The target is a flavoprotein domain-containing protein from Alphaproteobacteria.

Target sequence: MVKNSKDKYWAWALTGSGHFFDECIDIISGLNRVDIFVSQAAEEVLRMYKKNNSLPGESRIFRDNTASAVPVGRFYQGIYHTLVMAPISSNTVAKCVYGISDNLATNVFAQAGKCRTYSICFACDTAPELESMAPKGMVKVFPRKIDLTNVKKLEKFKQTKVVDSMNGLKQEIEKREIWLKKFYS

Starting minibinder sequence: FSIDEEEYEAAIDRFQKEENITAEEDEDGFLVFYDKDTGEYISSEEFLEQVFDYYEEERRRRQ

The predicted pose of the binder on its target:
Amino acid sequence: MVKNSKDKYWAWALTGSGHFFDECIDIISGLNRVDIFVSQAAEEVLRMYKKNNSLPGESRIFRDNTASAVPVGRFYQGIYHTLVMAPISSNTVAKCVYGISDNLATNVFAQAGKCRTYSICFACDTAPELESMAPKGMVKVFPRKIDLTNVKKLEKFKQTKVVDSMNGLKQEIEKREIWLKKFYS
Amino acid sequence: FSIDEEEYEAAIDRFQKEENITAEEDEDGFLVFYDKDTGEYISSEEFLEQVFDYYEEERRRRQ
Repeated sequence: MVKNSKDKYWAWALTGSGHFFDECIDIISGLNRVDIFVSQAAEEVLRMYKKNNSLPGESRIFRDNTASAVPVGRFYQGIYHTLVMAPISSNTVAKCVYGISDNLATNVFAQAGKCRTYSICFACDTAPELESMAPKGMVKVFPRKIDLTNVKKLEKFKQTKVVDSMNGLKQEIEKREIWLKKFYS
Repeated sequence: FSIDEEEYEAAIDRFQKEENITAEEDEDGFLVFYDKDTGEYISSEEFLEQVFDYYEEERRRRQ
């Protein structure tokens, strides 16, 4: 239950999708009371862009290479009013949809679902503007039909909102903050 | 696009009044909504979607 939400935290799971990573970190930096769950792939992205120090210094950071059961147990304790899964790859979406919880990010999603914690997911790999560098130069990357199908399945999960853009993500966070103030203060 | 907090809060109140919907708790203490006209419960997710649509429609009409 999400009563007294002003004492509770955001949970934010970062995955290793390189698209929109900096933008998501910017959003995190503007939020109060955020715990950050960093996948192994996201740690590589942070190191690659030399962004290891960009995360808010007051946030707790949980990493994939630690005892993952301890961080996810925090959902049972009622610490989190909202989970944000952003950015997430099509692989992460598939795991979430099929109940595979084999890493920190997918464990966090599964526990949020079991606790009925509201989840906002940014499925960035199916955004229409994605391109990839190949040996012959830039090529347009098309989402596979299975990837699009999995996003639609994720959209049907209870307590789950899926967005496909940074503007959509920002809007859902704004909506959630006002909602929590209105109904859970 | 940025949400005007006071306008959105007011839209929630107006929508609840116009549609005769009350906020309640289910058996496990989670937020649900009750439509007094139909006698049916509305999930929080469905209510959130409906009220935001209502808010956006109000903003559009004011332009």

All structures and effects on binding described here came from prediction, and none was measured in a laboratory.

The first trial, S43N, was predicted to be tolerated. Neither serine nor asparagine made a lasting contact with the target from this binder loop, so exchanging small polar side chains had little to disturb. Nearby, the binder's E45 lost a hydrogen bond to target Q159 at no evident cost. The starting design remained the parent sequence.

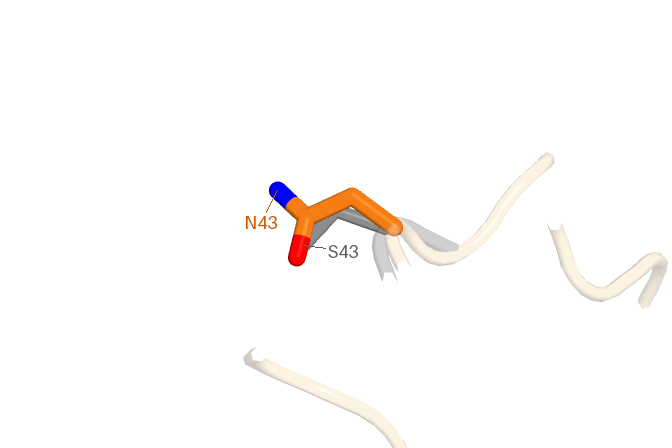
S43N is shown with no target residue near enough to draw, in a scheme that colours old side chains gray, new ones orange and target residues blue. Throughout, dashed lines are the polar contacts of just the one model drawn; the text follows the consensus of the predictions, so the two can differ.

E5Q left predicted affinity about the same and was not kept. In the binder's first helix, E5 had rested against target I178 and formed a salt bridge with target K181. Glutamine preserved the nonpolar contact but gave up the charge. The binder's E9, which also paired with K181, now lay against that lysine and may have covered for the loss.

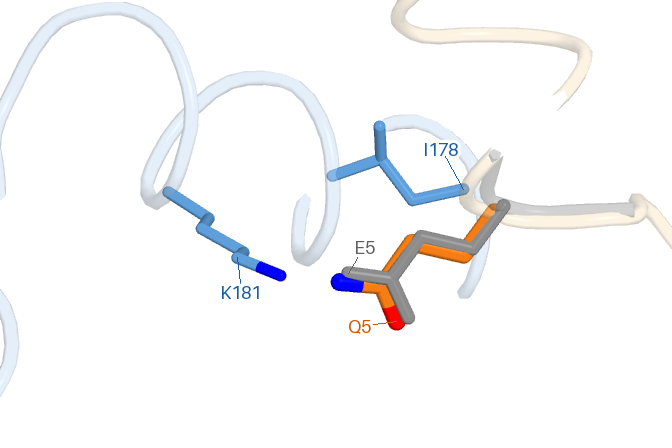
E5Q is shown with target I178 and K181.

With Y8F/E9L, in the same helix, there was a predicted gain. Phenylalanine sat on target I178 as tyrosine had, only without the hydroxyl. Leucine gave up the glutamate's salt bridge to target K181 and lay against target I178 and K182, while the binder's S2 lost its hydrogen bond to target E174. A more hydrophobic helix face plausibly suited the isoleucine and the aliphatic stem of the lysine, although neither mutation was tested alone. The double mutant became the parent sequence.

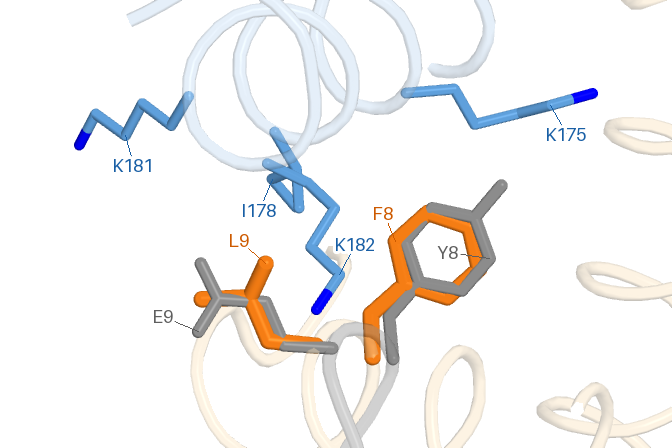
Y8F/E9L is shown with target K175, I178, K181 and K182.

The calculation strongly disfavored I3H/D13K, and the pair was discarded. The variant could not be placed reliably on the target, so only the old contacts offered clues. In the binder's N-terminal loop, I3 had nestled against target E174, K175 and I178, with a backbone hydrogen bond to E174. In the first helix, D13 had formed a salt bridge with target K182. Histidine is a more polar, differently shaped substitute for isoleucine, and a lysine at position 13 would face a like charge. Either could have been responsible.

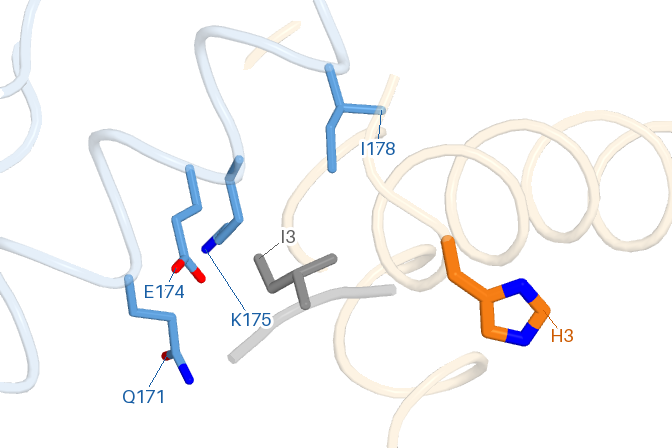
I3H is overlaid on the parent sequence's pose, with target Q171, E174, K175 and I178.

L48M produced no appreciable change in predicted affinity, and leucine stayed. From the binder's second helix, methionine touched target K175 and W179 just as leucine had. This site appeared to accept either shape of medium-sized hydrophobic side chain.

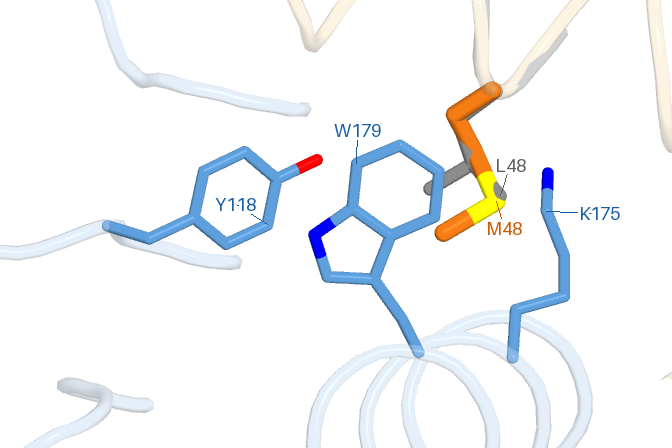
L48M is shown with target Y118, K175 and W179.

Combining that mutation with another, as K36H/L48M, was likewise neutral in the calculation. Binder position 36 lay in a loop and did not consistently reach the target as either lysine or histidine, while M48 again lay against target K175 and W179. The hydrogen bond from binder S2 to target E174 returned without a clear benefit. Neither mutation was carried forward.

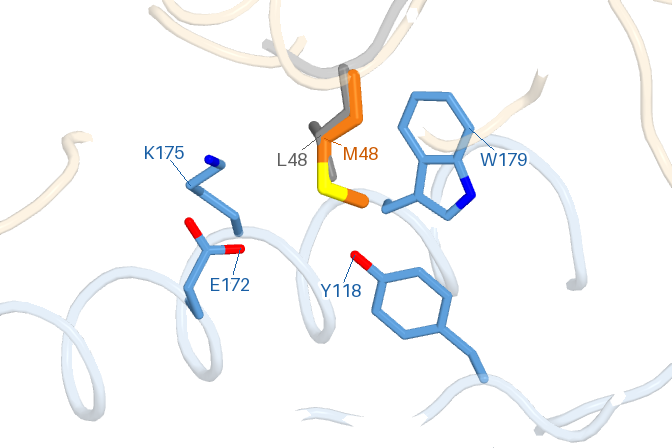
The L48M site of the double mutant is shown with target Y118, E172, K175 and W179.

Predicted affinity was lower with E5A, which was dropped. Alanine still touched target I178, but it lost both the salt bridge to target K181 and the packing along that side chain. The binder's S2 regained its bond to target E174, evidently without making up the difference. The contrast with the tolerated E5Q had two possible explanations. Glutamine retained the length and polarity that alanine lacked, and it had been tested while the binder's E9 was still there to pair with K181.

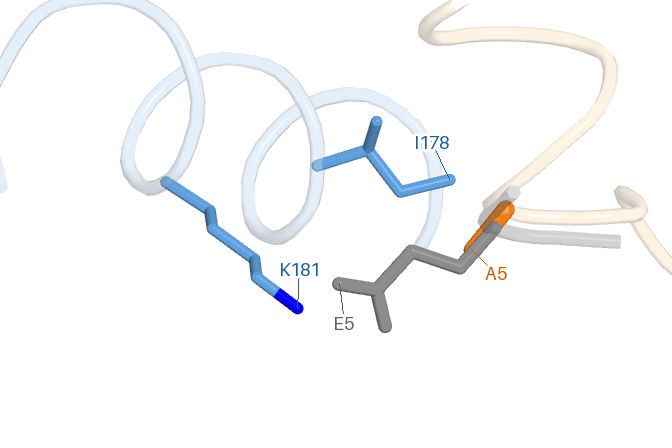
E5A is shown with target I178 and K181.

F33N/F47L brought a large predicted loss and was set aside. No dependable model of the complex emerged. In the parent sequence, F33 on the binder's second strand had lain against target W179 and F183, and F47 on the second helix had also met W179. Replacing these rings with a small amide and a smaller aliphatic group probably stripped cover from the target's aromatic patch, and may have loosened the binder's own core. Their separate contributions could not be resolved.

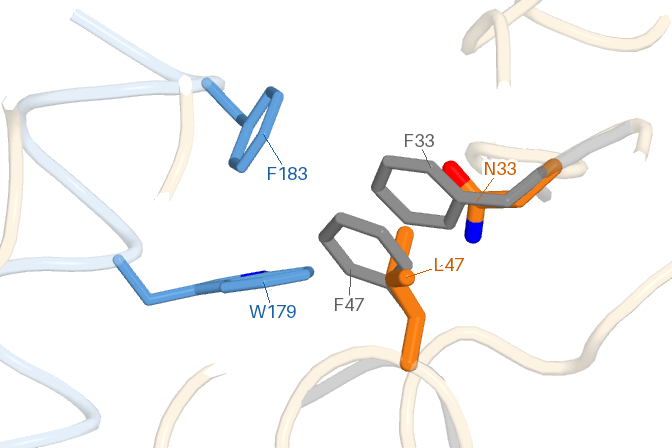
F33N/F47L is overlaid on the parent sequence's pose, with target W179 and F183.

E5W was predicted to be severely damaging, so glutamate was retained. Tryptophan kept contact with target I178 and K181 and extended to target E177, but could not form the salt bridge. Touching more of the target was therefore not enough. Taken with the glutamine and alanine results, this suggested that the position suited a flexible polar side chain, and that a bulky indole sat poorly between the charged target residues.

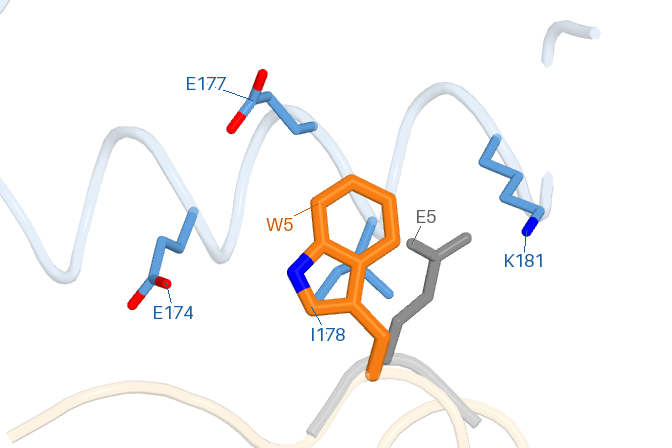
E5W is shown with target E174, E177, I178 and K181.

For F52N, predicted affinity was much lower, and the mutation was not adopted. The phenylalanine, in the binder's second helix, had leaned on target Q171 and K175. Asparagine stayed against K175 and made a hydrogen bond to target Y118, but contacts shifted across the interface. Binder I3, F8 and E45 picked up contacts with target Q171, K175 and Y118, respectively, whereas binder D26, D28 and F30 all lost hold of target R116. The large ring may thus have helped seat the binder so that its distant strands could reach the arginine.

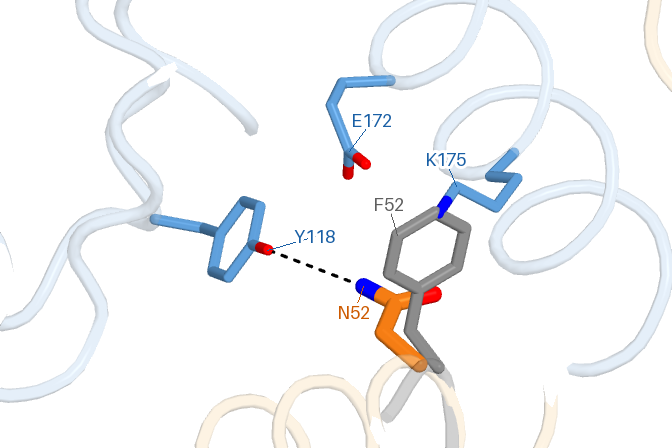
F52N is shown with target Y118, E172 and K175, with the old binder overlaid on the new pose.

D26N gave a predicted loss and was also left behind. On the binder's first strand, the aspartate had formed a salt bridge with target R116, whereas asparagine found no stable partner. The binder's F30 also slipped off target M1. Because the two side chains are nearly the same size, the result pointed to the negative charge as the useful feature.

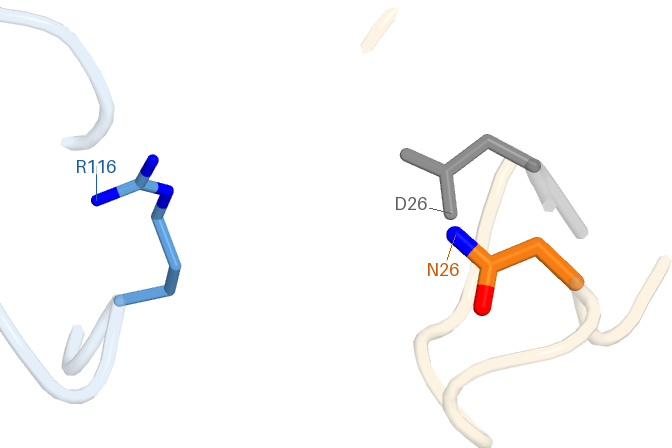
D26N is shown with target R116.

S44E was predicted to be advantageous. The serine, in the binder's second helix, had only grazed target W179. The longer glutamate reached a salt bridge with target R176, hydrogen bonded to target W179 and Y184, and lay against both rings. A carboxylate is well matched to such a cluster of donors, comprising a guanidinium, an indole NH and a phenolic hydroxyl, which likely explained the gain. Binder I12 and V51 also came into contact with W179 as L31 left it, and binder F1 settled on target Q171. S44E joined Y8F/E9L in the parent sequence.

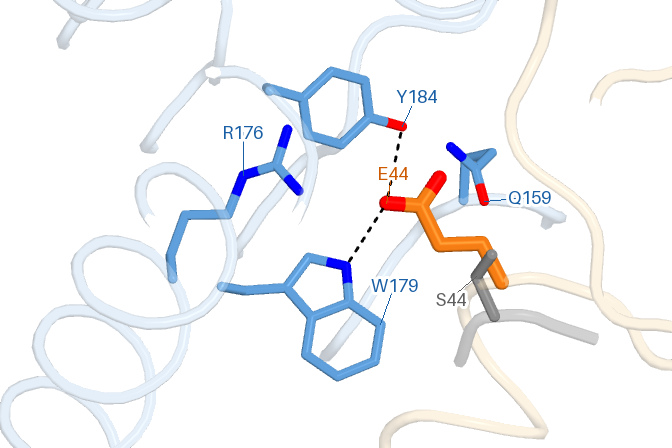
S44E is shown with target Q159, R176, W179 and Y184.

A steep predicted loss followed from L9V/F47D, which was rejected. The model found no convincing arrangement of the two proteins. The binder's L9 had covered target I178 and K182, and valine is both shorter and less suited to a helix. Aspartate at position 47 put a charge where a ring had met target W179. Both variants that removed F47 fared poorly, consistent with an important role for it, but each carried a second mutation.

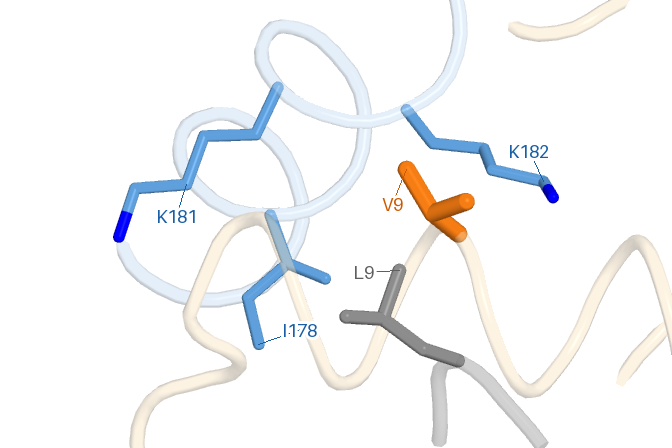
L9V is overlaid on the parent sequence's pose, with target I178, K181 and K182.

F1M made essentially no difference to predicted affinity and was not retained. At the binder's N terminus, phenylalanine had rested on target Q171, which methionine scarcely reached. That peripheral contact seemed to contribute little.

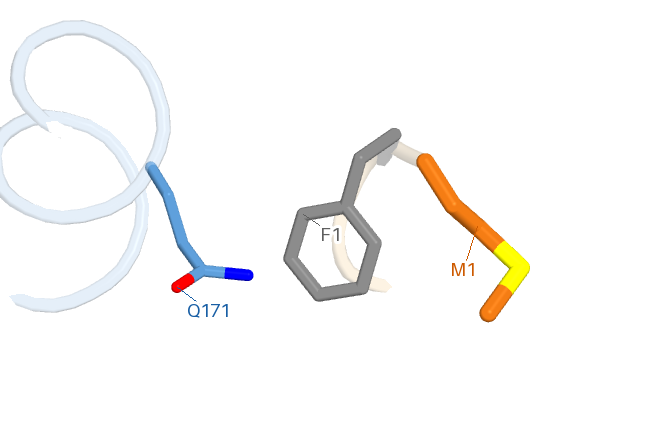
F1M is shown with target Q171.

The charge reversal E45K was favored by the calculation. In the binder's second helix, the glutamate had made a hydrogen bond to the backbone of target Q159. Lysine instead ran alongside target Y118, T160 and K161 and hydrogen bonded to the backbone of target E155, F157 and T160. Where a target helix ends and turns into a loop, free carbonyl oxygens can welcome an ammonium group, and this was the probable source of the gain. The binder's F1 lost its contact with target Q171, again suggesting that it was dispensable. E45K was carried forward.

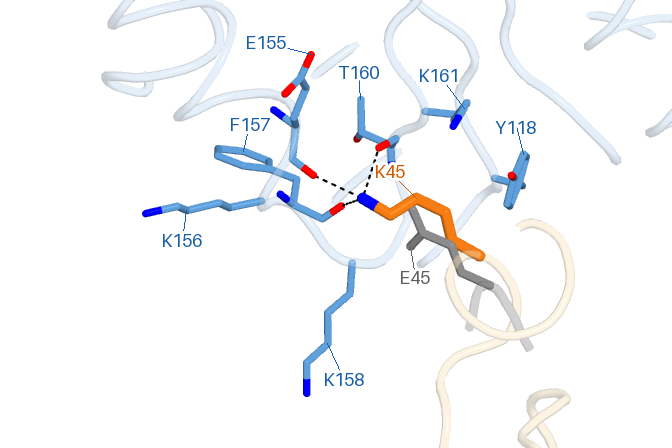
E45K is shown with target Y118, E155, F157, T160 and K161 among the surrounding residues.

The best design overall was therefore Y8F/E9L/S44E/E45K, with a confidently modelled interface and much higher predicted affinity than the starting design.

Final sequence: FSIDEEEFLAAIDRFQKEENITAEEDEDGFLVFYDKDTGEYISEKEFLEQVFDYYEEERRRRQ

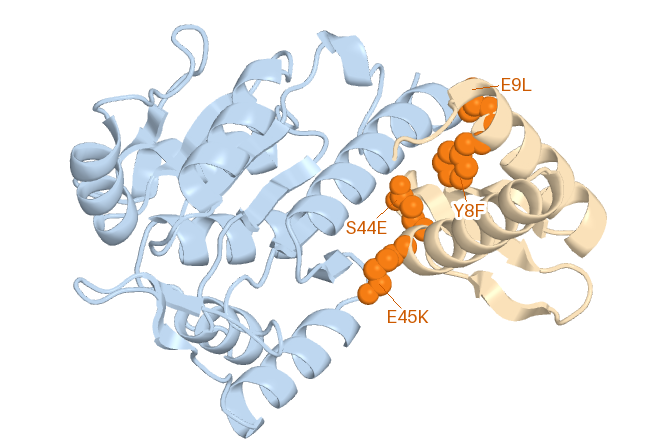
The final complex is shown with the target in pale blue, the binder in pale orange and the side chains that differ from the start as orange spheres.

Taken together, the predictions favored hydrophobic cover along the target's C-terminal helix. Binder I3, F8 and L9 lay on target I178, while I12, A23, L31, F33, F47, L48 and V51 surrounded the aromatic patch of target W179, F183 and Y184. Position 48 accepted leucine or methionine, and position 52 did much better with phenylalanine than with asparagine against target Q171 and K175.

Around that core, the calculation favored charges matched to their local partners. These were a glutamate at binder position 44 for target R176, W179 and Y184, a lysine at 45 for the target backbone from E155 to T160, and acids at 5 and 26 for target K181 and R116. Binder D13, D28 and E49 added modelled salt bridges to target K182, R116 and K161, though none was tested alone. Binder positions 1, 36 and 43 tolerated the substitutions tried. The predictions argued against a very small or bulky residue at position 5, neutralizing D26 and replacing F52 with a small polar group. On the weaker evidence of paired mutations, they also argued against giving up the rings at 33 and 47, making position 3 polar or placing a positive charge opposite target K182.